The feature that stands out at this site is a phenylalanine on a target helix, a greasy aromatic ring with a glutamate beside it and an arginine one turn further on. A binder has to cover the ring and satisfy the charges around it. The target is a helix-turn-helix protein from Actinomycetes, a fold best known for binding DNA.

Target sequence: MTWKKLDQIRRENPVTDEEEYGQAYAEASLAFELARLVYGLRTQAGLTQTELARRMGTTQSSVARWESGGSLPTIDLLDRLGRAVDVRLELVASHHDPTSSKDSPSCAVAFGAR

That ring is Phe32, and its charged neighbors are Glu33 and Arg36. Other target helices contribute Leu6, Ile9, Arg10, Tyr21 and Tyr25, while Trp3, Lys4 and Lys5 sit in a loop near the start of the chain.

The binder is a 63-residue miniprotein. At the outset, the model could not place it reliably on the target.

Starting binder: GKESIYIPDPKNLTDKDVEEAIKQIKKLPEEDREENSIDLLILIKQLKKQGKKFDYKFFPIFQ

Predicted structure:
């Protein structure tokens, strides 16, 4: 059995198109940020994965998958999560200004618990 | 993070190998788990693009 360190494999195979790698990294990074959100909201509410799944009308394995970063939750799913744990969520669109310490807000949509 | 998990040759990676990789990640210090999970996810996406099929359920970000 031939095993190599994962970081060695990544470094030895940089031939992945730079744009494609950047997109894959961005998608994976976003999945982990959302996974952290799902995990944090569930644990702050004191719920098991099974209990959260029941409130959301889904399976324990689906909750585990979102909390592991294995897939991106949909906006519908985040809405149901917010309702299940009584948390108000907002999507905020702002213009990014790298010369400022804050972005210029433009619009927001509230969902989840209201 | 300095610790990295081990996987077999990516050309022959199976669902069982992915499950073992996830078990390795869960044993890492918390500071090393995110980077290894991202790298594993990227590798799996590259293999899926090459035609490989995986039926994995989750990656271990948190315990």
């Amino acid at each position: 059995m031939t095993w190599k360190k994962l970081d060695q494999i990544r470094r030895e195979n940089p031939v992945t198109d730079e744009e494609e790698y950047g997109q894959a990294y961005a998608e994976a990074s976003l999945a982990f940020e959302l996974a952290r959100l799902v995990y944090g909201l569930r644990t702050q509410a004191g719920l098991t994965q099974t209990e959260l799944a029941r409130r959301m009308g889904t399976t324990q394995s689906s909750v585990a998958r979102w909390e592991s970063g294995g897939s991106l939750p949909t906006i519908d799913l985040l809405d149901r999560l917010g309702r299940a744990v009584d948390v108000r969520l907002e999507l905020v669109a702002s213009h990014h200004d790298p010369t400022s310490s804050k972005d210029s807000p433009s619009c927001a949509v509230a969902f989840g618990a209201r | 993070g300095k610790e990295s998990i081990y996987i077999p040759d990516p050309k022959n990676l199976t669902d069982k190998d992915v499950e073992e990789a996830i078990k390795q990640i869960k044993k890492l210090p918390e500071e090393d788990r995110e980077e290894n999970s991202i790298d594993l996810l990227i590798l799996i996406k590259q293999l899926k693009k090459q035609g490989k099929k995986f039926d994995y359920k989750f990656f271990p970000i948190f315990q």

Everything below, structures and outcomes alike, comes from computation; nobody has checked any of it at the bench. Each trial altered the best design so far, which I'll call the template.

## Trial 1: Phe59→Tyr

This change, in the binder's C-terminal loop, was predicted to be neutral, so the template kept Phe59. Tyrosine retains the aromatic ring and adds a hydroxyl. Neither version was placed dependably against the target, so there were no contacts from which to judge the swap.

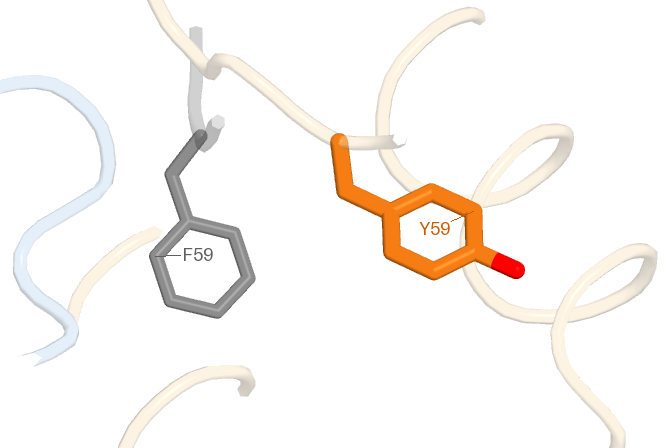
The Phe59→Tyr change, with the old side chain in gray and the new one in orange, the old binder laid onto the new pose; target residues would be blue, but none is close enough to be drawn. In every panel, a dashed line is a polar contact in that particular model; a bond that most other predictions lack is treated as absent in the text.

## Trial 2: Ile7→Leu + Asp39→Glu

Together these changes had a positive predicted effect, and both entered the template. Before them, neither position had a dependable placement. Afterwards Leu7, in the N-terminal loop, paired backbone to backbone with target Lys4 and rested against Ile9. Glu39, on the binder's second helix, lay along Leu6, formed a salt bridge with Arg10 and hydrogen-bonded to Tyr21. An acid facing Arg10 is sensible charge pairing, but the two changes were never separated, so neither can claim the gain.

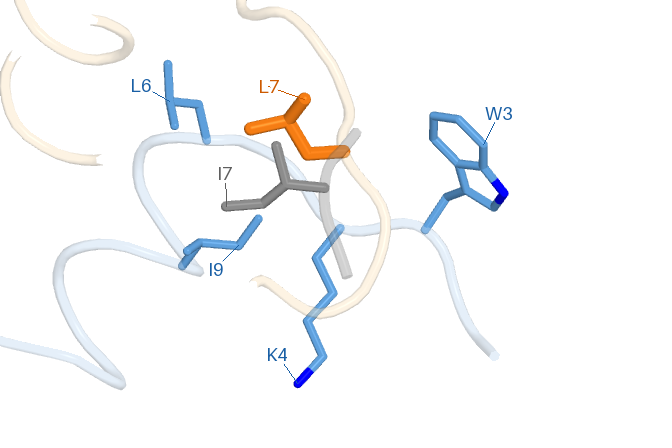
Close-up of Ile7→Leu with target residues Trp3, Lys4, Leu6 and Ile9.

## Trial 3: Leu41→Gln

Swapping this helix 2 leucine for glutamine was predicted to be strongly advantageous, and Gln41 joined the template. Leu41 had nestled against target Ala28 and Phe32; Gln41 sat against Gly69, in a loop, instead. Other binder residues shifted too: Glu30 picked up a salt bridge with Arg36, Arg33 moved onto Phe32, and Glu35 hydrogen-bonded to Tyr25, while Glu34 gave up its own bridge to Arg36. The likely reason is that a polar side chain suits this edge of the site better than a greasy one, even at the cost of some hydrophobic contact.

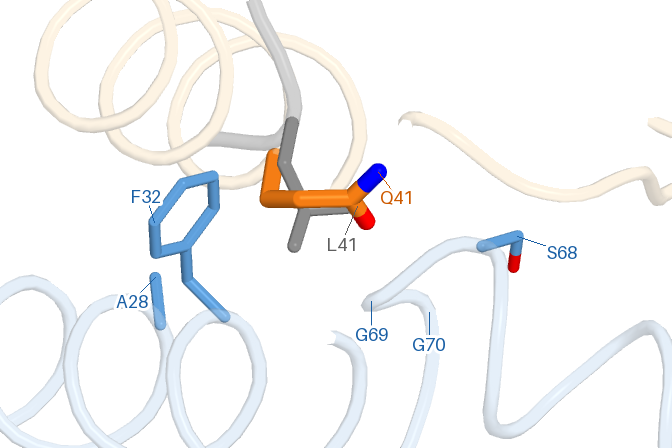
Close-up of Leu41→Gln with target residues Ala28, Phe32, Ser68, Gly69 and Gly70.

## Trial 4: Tyr56→Leu

The predicted effect was strongly negative, and the template kept Tyr56. This loop residue had no lasting contact with the target in either form, so any influence was probably indirect. Elsewhere, Glu35 lost its hydrogen bond to Tyr25, Glu39 lost the one to Tyr21, and Lys45 lost its salt bridge with Glu27. Small gains, including a hydrogen bond from Ser4 to the backbone of Asp7, did not make up for it. The contacts show what was lost, but not why this residue set it off.

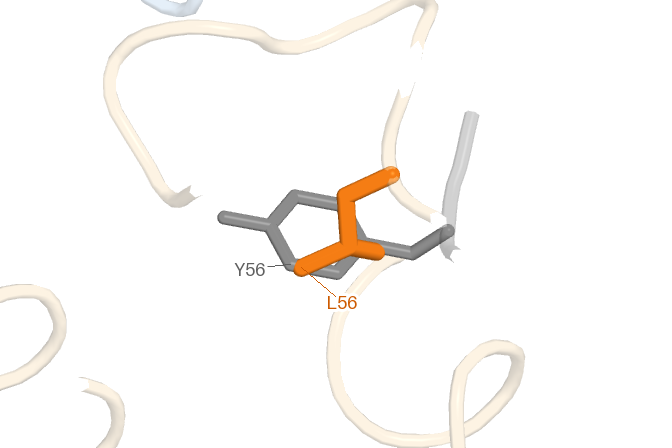
Close-up of Tyr56→Leu, the old binder laid onto the new pose, with no target residue close enough to be drawn.

## Trial 5: Phe59→Tyr

The same change as in Trial 1, now made on a different template, was predicted to be damaging, and Phe59 stayed. Here the phenylalanine grazed target Ala64, Glu67 and Ser68, whereas the tyrosine only skimmed Ser68. The neighboring Phe58 also came away from Ala64. The added hydroxyl found no partner on the target, which may be why the extra polarity brought no benefit.

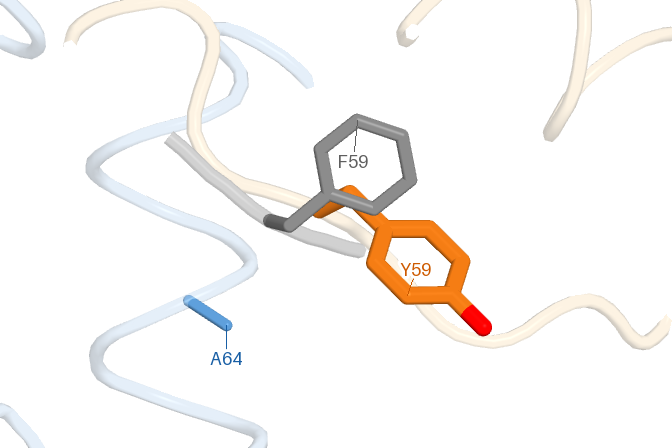
Close-up of Phe59→Tyr with target residue Ala64.

## Trial 6: Glu34→Arg

Reversing the charge at this helix 2 position was predicted to be advantageous, and Arg34 was carried forward. Both side chains hydrogen-bonded to target Ser29 and lay against Phe32. What differed was the relation to Glu33: Glu34 had placed a second negative charge close to it, while Arg34 formed a salt bridge with it. Trading repulsion for attraction is the probable explanation.

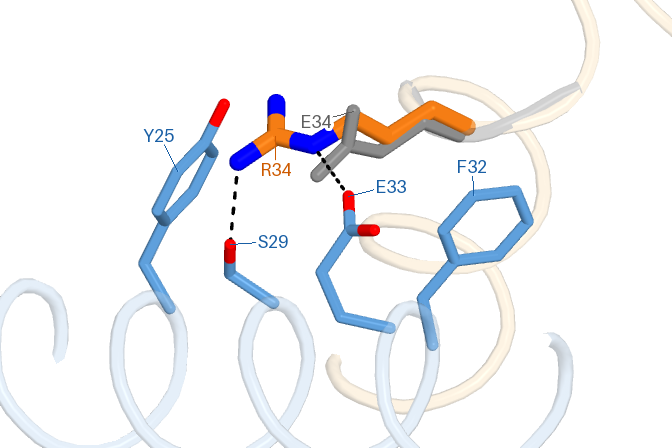
Close-up of Glu34→Arg with target residues Tyr25, Ser29, Phe32 and Glu33.

## Trial 7: Arg34→Lys + Glu39→Asp + Phe58→Ala

As a set, these changes had a positive predicted effect, and all three entered the template. Lys34 kept the hydrogen bond to Ser29, the contact with Phe32 and the salt bridge with Glu33, and nestled more closely against Ser29 and Glu33. Asp39, a return to the starting residue, gave up the salt bridge with Arg10 and the hydrogen bond to Tyr21, though it still touched Leu6 and Arg10. Ala58 held on to Ala64 and Arg65 but lost Ser68. Since Lys34 preserved the positive charge, position 34 at least stayed consistent with Trial 6. Which change produced the gain can't be told.

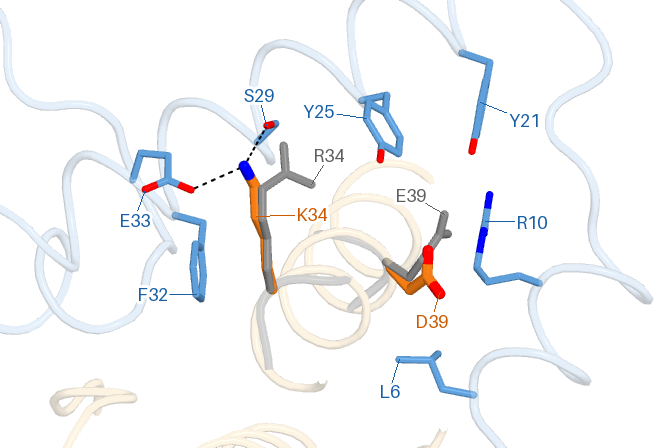
Close-up of Arg34→Lys and Glu39→Asp with target residues Leu6, Arg10, Tyr21, Tyr25, Ser29, Phe32 and Glu33.

## Trial 8: Glu30→Gln

Neutralizing this helix 2 glutamate was predicted to be severely damaging, so Glu30 remained in the template. Glutamine is nearly the same size but carries no charge. Glu30 had held a salt bridge with target Arg36; Gln30 made only fleeting contact with it. Losing that charge pair is the most plausible cause, although Pro60 also let go of Glu67.

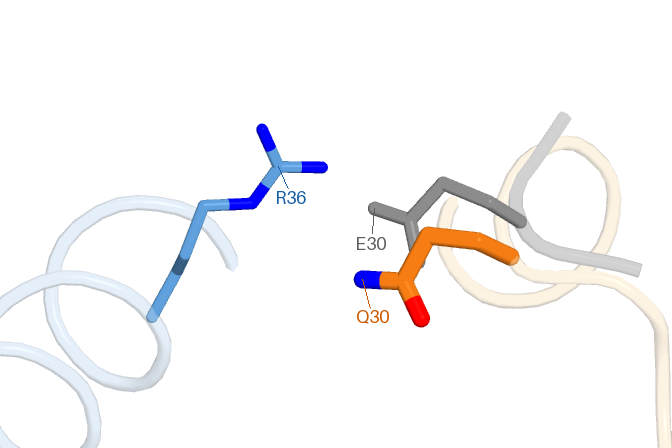
Close-up of Glu30→Gln with target residue Arg36.

## Trial 9: Leu43→Met

This change was predicted to be tolerated, with no real difference either way, and the template kept Leu43. The leucine lay against target Ile9; the methionine reached both Ile9 and Leu6. In the same model, Leu7 lost its contact with Ile9, and Gln46 its hydrogen bond to the backbone of Asn13. Both side chains are hydrophobic and similar in size, which fits the flat result.

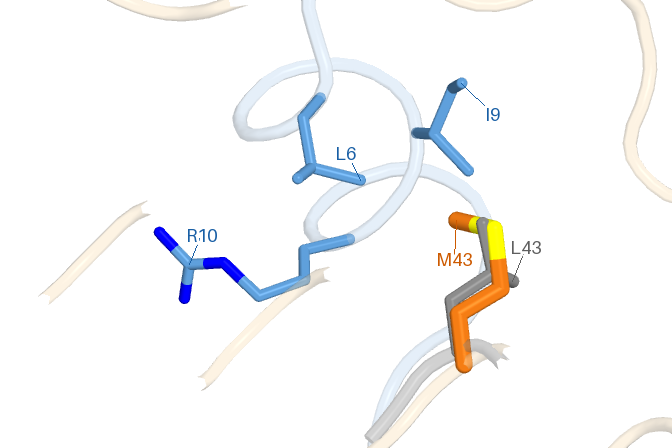
Close-up of Leu43→Met with target residues Leu6, Ile9 and Arg10.

## Trial 10: Gln41→Ile + Phe59→Leu

The pair had a strongly negative predicted effect, and neither change was kept. Ile41 left Gly69 and settled on Ala28, much as the original Leu41 had. Leu59 lost even the slight contacts of Phe59. Arg33 also came off Phe32, and Gln46 lost its hydrogen bond to the backbone of Asn13. The result agrees with Trial 3 in disfavoring a greasy residue at 41, but the change at 59 may share the blame.

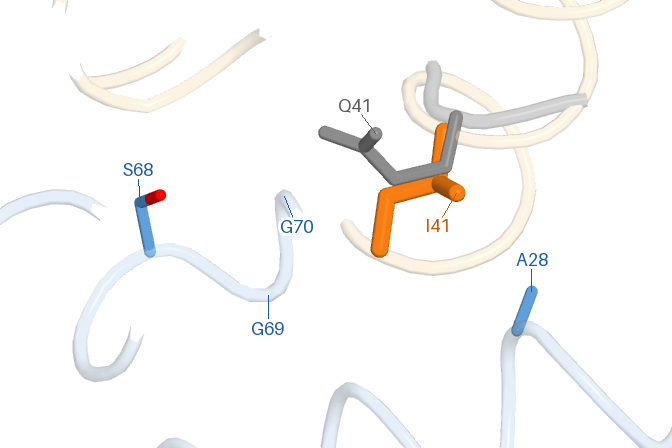
Close-up of Gln41→Ile with target residues Ala28, Ser68, Gly69 and Gly70.

## Trial 11: Lys34→Leu

On its own, this change was predicted to be highly damaging, and Lys34 stayed. Leu34 still covered Ser29 and Phe32 and added Ala28, but it could not replace the hydrogen bond to Ser29 or the salt bridge with Glu33. Hydrophobic contact apparently did not compensate for the lost positive charge. Nearby, Glu35 dropped its hydrogen bond to Tyr25, and Ile38 and Gln41 lost contacts as well.

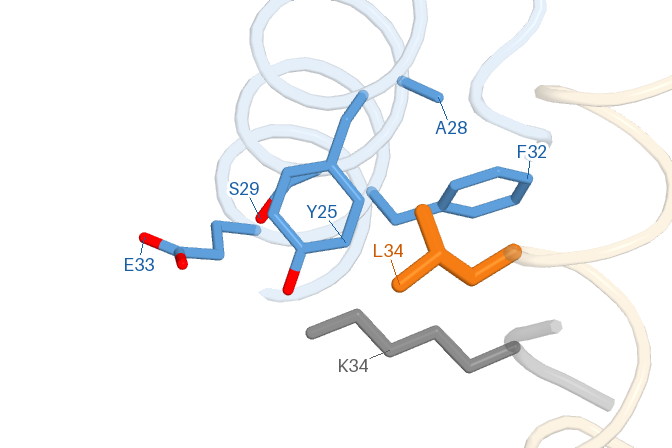
Close-up of Lys34→Leu with target residues Tyr25, Ala28, Ser29, Phe32 and Glu33.

## Trial 12: Phe59→Asn + Phe62→Asn

The predicted effect of this double change was strongly negative, so both phenylalanines stayed. Phe62, near the C-terminus, had covered target Phe32, Ala35, Arg36 and Tyr39, while Phe59 touched its surroundings only lightly. With asparagine at both positions, the model no longer placed either residue dependably. Small polar side chains are poor substitutes for aromatic rings on a greasy patch, and Phe62 had more to lose, but the trial does not separate the two.

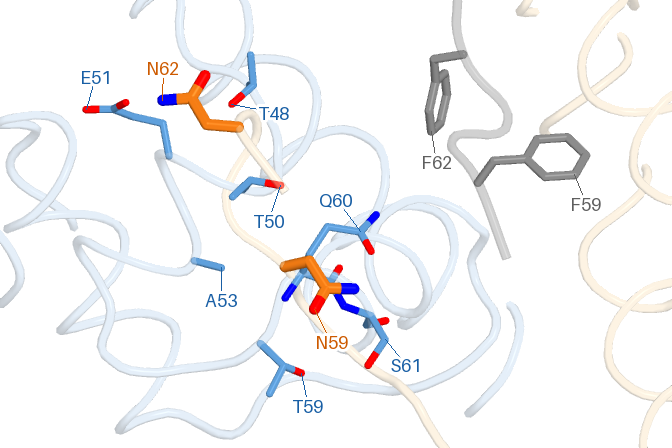
Close-up of Phe62→Asn and Phe59→Asn, the variant laid onto the earlier design's pose, with target residues Thr48, Thr50, Glu51, Ala53, Thr59, Gln60 and Ser61.

## Trial 13: Phe62→Tyr

Even this conservative change was predicted to be severely damaging, and the template retained Phe62. Tyr62 stayed on Phe32, Arg36 and Tyr39 and gained a hydrogen bond to Arg36, but lost Ala35. Lys34 loosened against Ser29 and Glu33, and Glu35 lost its hydrogen bond to Tyr25. The added polarity may be unwelcome in this largely hydrophobic spot, though the contacts alone hardly account for so large a drop.

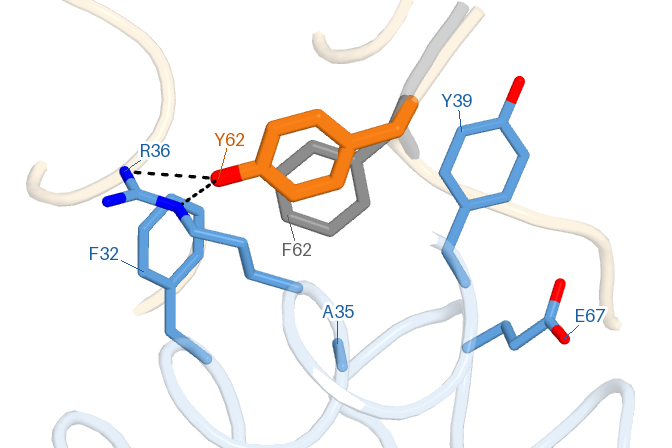
Close-up of Phe62→Tyr with target residues Phe32, Ala35, Arg36, Tyr39 and Glu67.

## Trial 14: Ser4→Lys + Lys34→Leu

This combination was predicted to be strongly damaging, and the template was left alone. Ser4 had touched target Lys5 and hydrogen-bonded to the backbone of Leu6; Lys34 had its familiar links to Ser29, Phe32 and Glu33. Neither replacement was placed reliably. Lys34→Leu had already failed alone in Trial 11, so it probably contributed here. Lys4 would also bring a positive charge towards Lys5, but its own effect remains unknown.

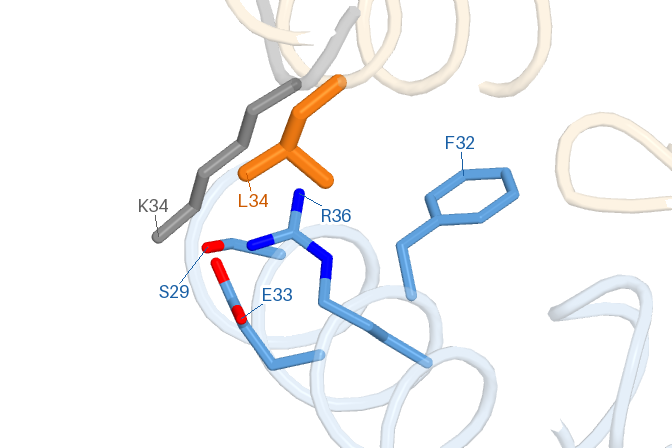
Close-up of Lys34→Leu with target residues Ser29, Phe32, Glu33 and Arg36.

## Trial 15: Ser37→Val

The predicted effect was negative, and Ser37 stayed. Both side chains lay against target Phe32, so the greasier valine gained no new partner. Meanwhile Lys34 lost its contact with Glu33, and Asp39 its contact with Arg10. Those losses fit the decline, but nothing at position 37 itself explains it.

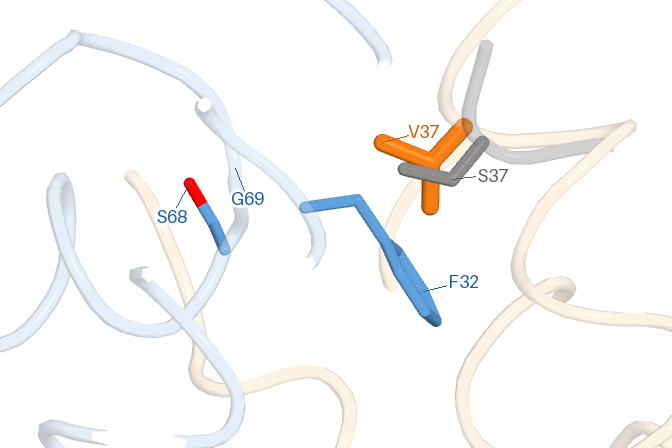
Close-up of Ser37→Val with target residues Phe32, Ser68 and Gly69.

## Trial 16: Leu7→Ile + Lys45→Arg + Pro60→Lys

Taken together, these changes were predicted to be damaging, and none was adopted. Ile7 reproduced Leu7's contacts with Lys4 and Ile9. Arg45 kept the salt bridge with Glu27 and added Ala24. Lys60, by contrast, lost Pro60's contacts with Tyr39 and Glu67. That makes position 60 the obvious suspect, but Arg33, Asp39 and Gln41 also lost contacts, and the trial cannot assign blame.

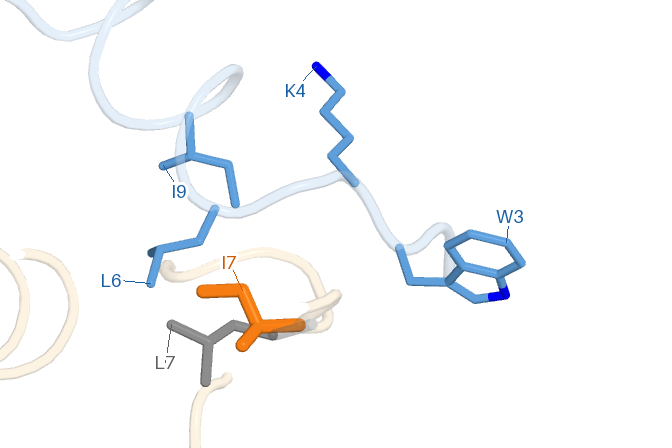
Close-up of Leu7→Ile with target residues Trp3, Lys4, Leu6 and Ile9.

## Trial 17: Tyr6→His

This change in the N-terminal loop had a negative predicted effect, and Tyr6 was retained. Both side chains sat against target Trp3, Lys4 and Lys5. Histidine's smaller ring may offer less aromatic surface there. Glu35 gained a salt bridge with Arg10, while Pro60 lost Glu67, so the contact changes give no clear verdict.

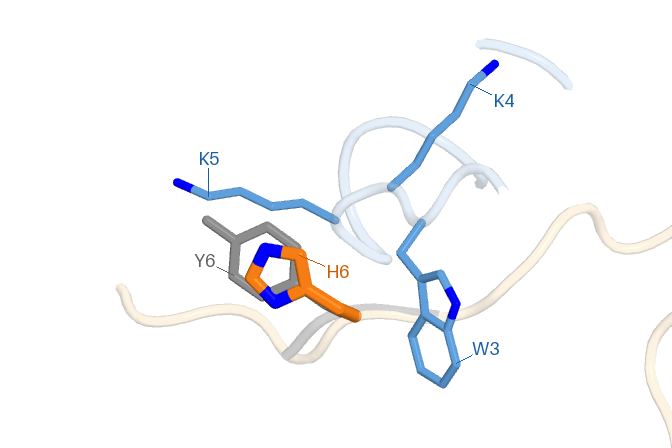
Close-up of Tyr6→His with target residues Trp3, Lys4 and Lys5.

## Where the template ended up

The best design overall was the one produced by Trial 7, predicted to be far better than the start and now placed with confidence. It differs from the start by Ile7→Leu, Glu34→Lys, Leu41→Gln and Phe58→Ala; position 39 is back to Asp.

Final binder: GKESIYLPDPKNLTDKDVEEAIKQIKKLPEEDRKENSIDLQILIKQLKKQGKKFDYKAFPIFQ

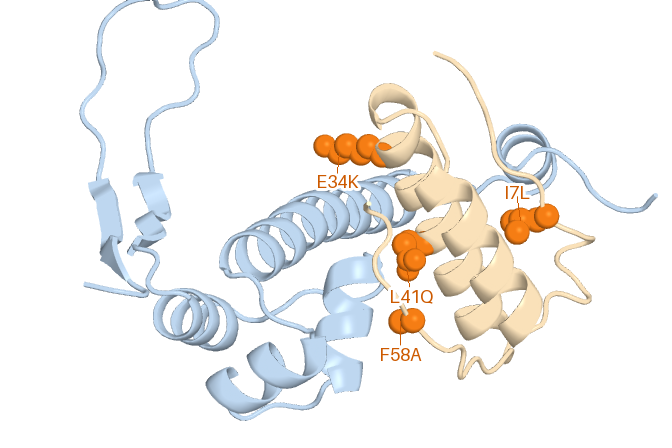
The whole final complex, target pale blue and binder pale orange, with the side chains that differ from the start as orange spheres.

## What this target wants from a binder

The predictions favor a binder that covers Phe32 and matches the charges around it. Position 62 wants phenylalanine: tyrosine alone was strongly disfavored, and asparagine fared badly alongside a second change. Position 34 wants a positive charge facing Glu33, from lysine or arginine; glutamate was worse, and leucine much worse. Position 30 wants a glutamate for Arg36, not its neutral lookalike.

At 41, near Gly69, glutamine is favored over leucine, and isoleucine also did poorly, though in company. Serine at 37 and tyrosine at 6 beat the single alternatives tried. Tyr56 is worth keeping despite having no lasting target contact. At 59, phenylalanine is the safer choice, as tyrosine went from neutral to harmful once the template changed. Position 43 accepts leucine or methionine.

Some of the interface was never tested. Ile38 and Ile42 cover the patch around Tyr21, Ala24, Tyr25 and Ala28, and Lys49 pairs with Glu20; these look worth preserving. The roles of 4, 7, 39, 45, 58 and 60 remain uncertain, because they changed only in combination.

The main things to avoid are greasy side chains at 34 and probably 41, lost or mismatched charges beside Glu33 and Arg36, and added polarity at 62.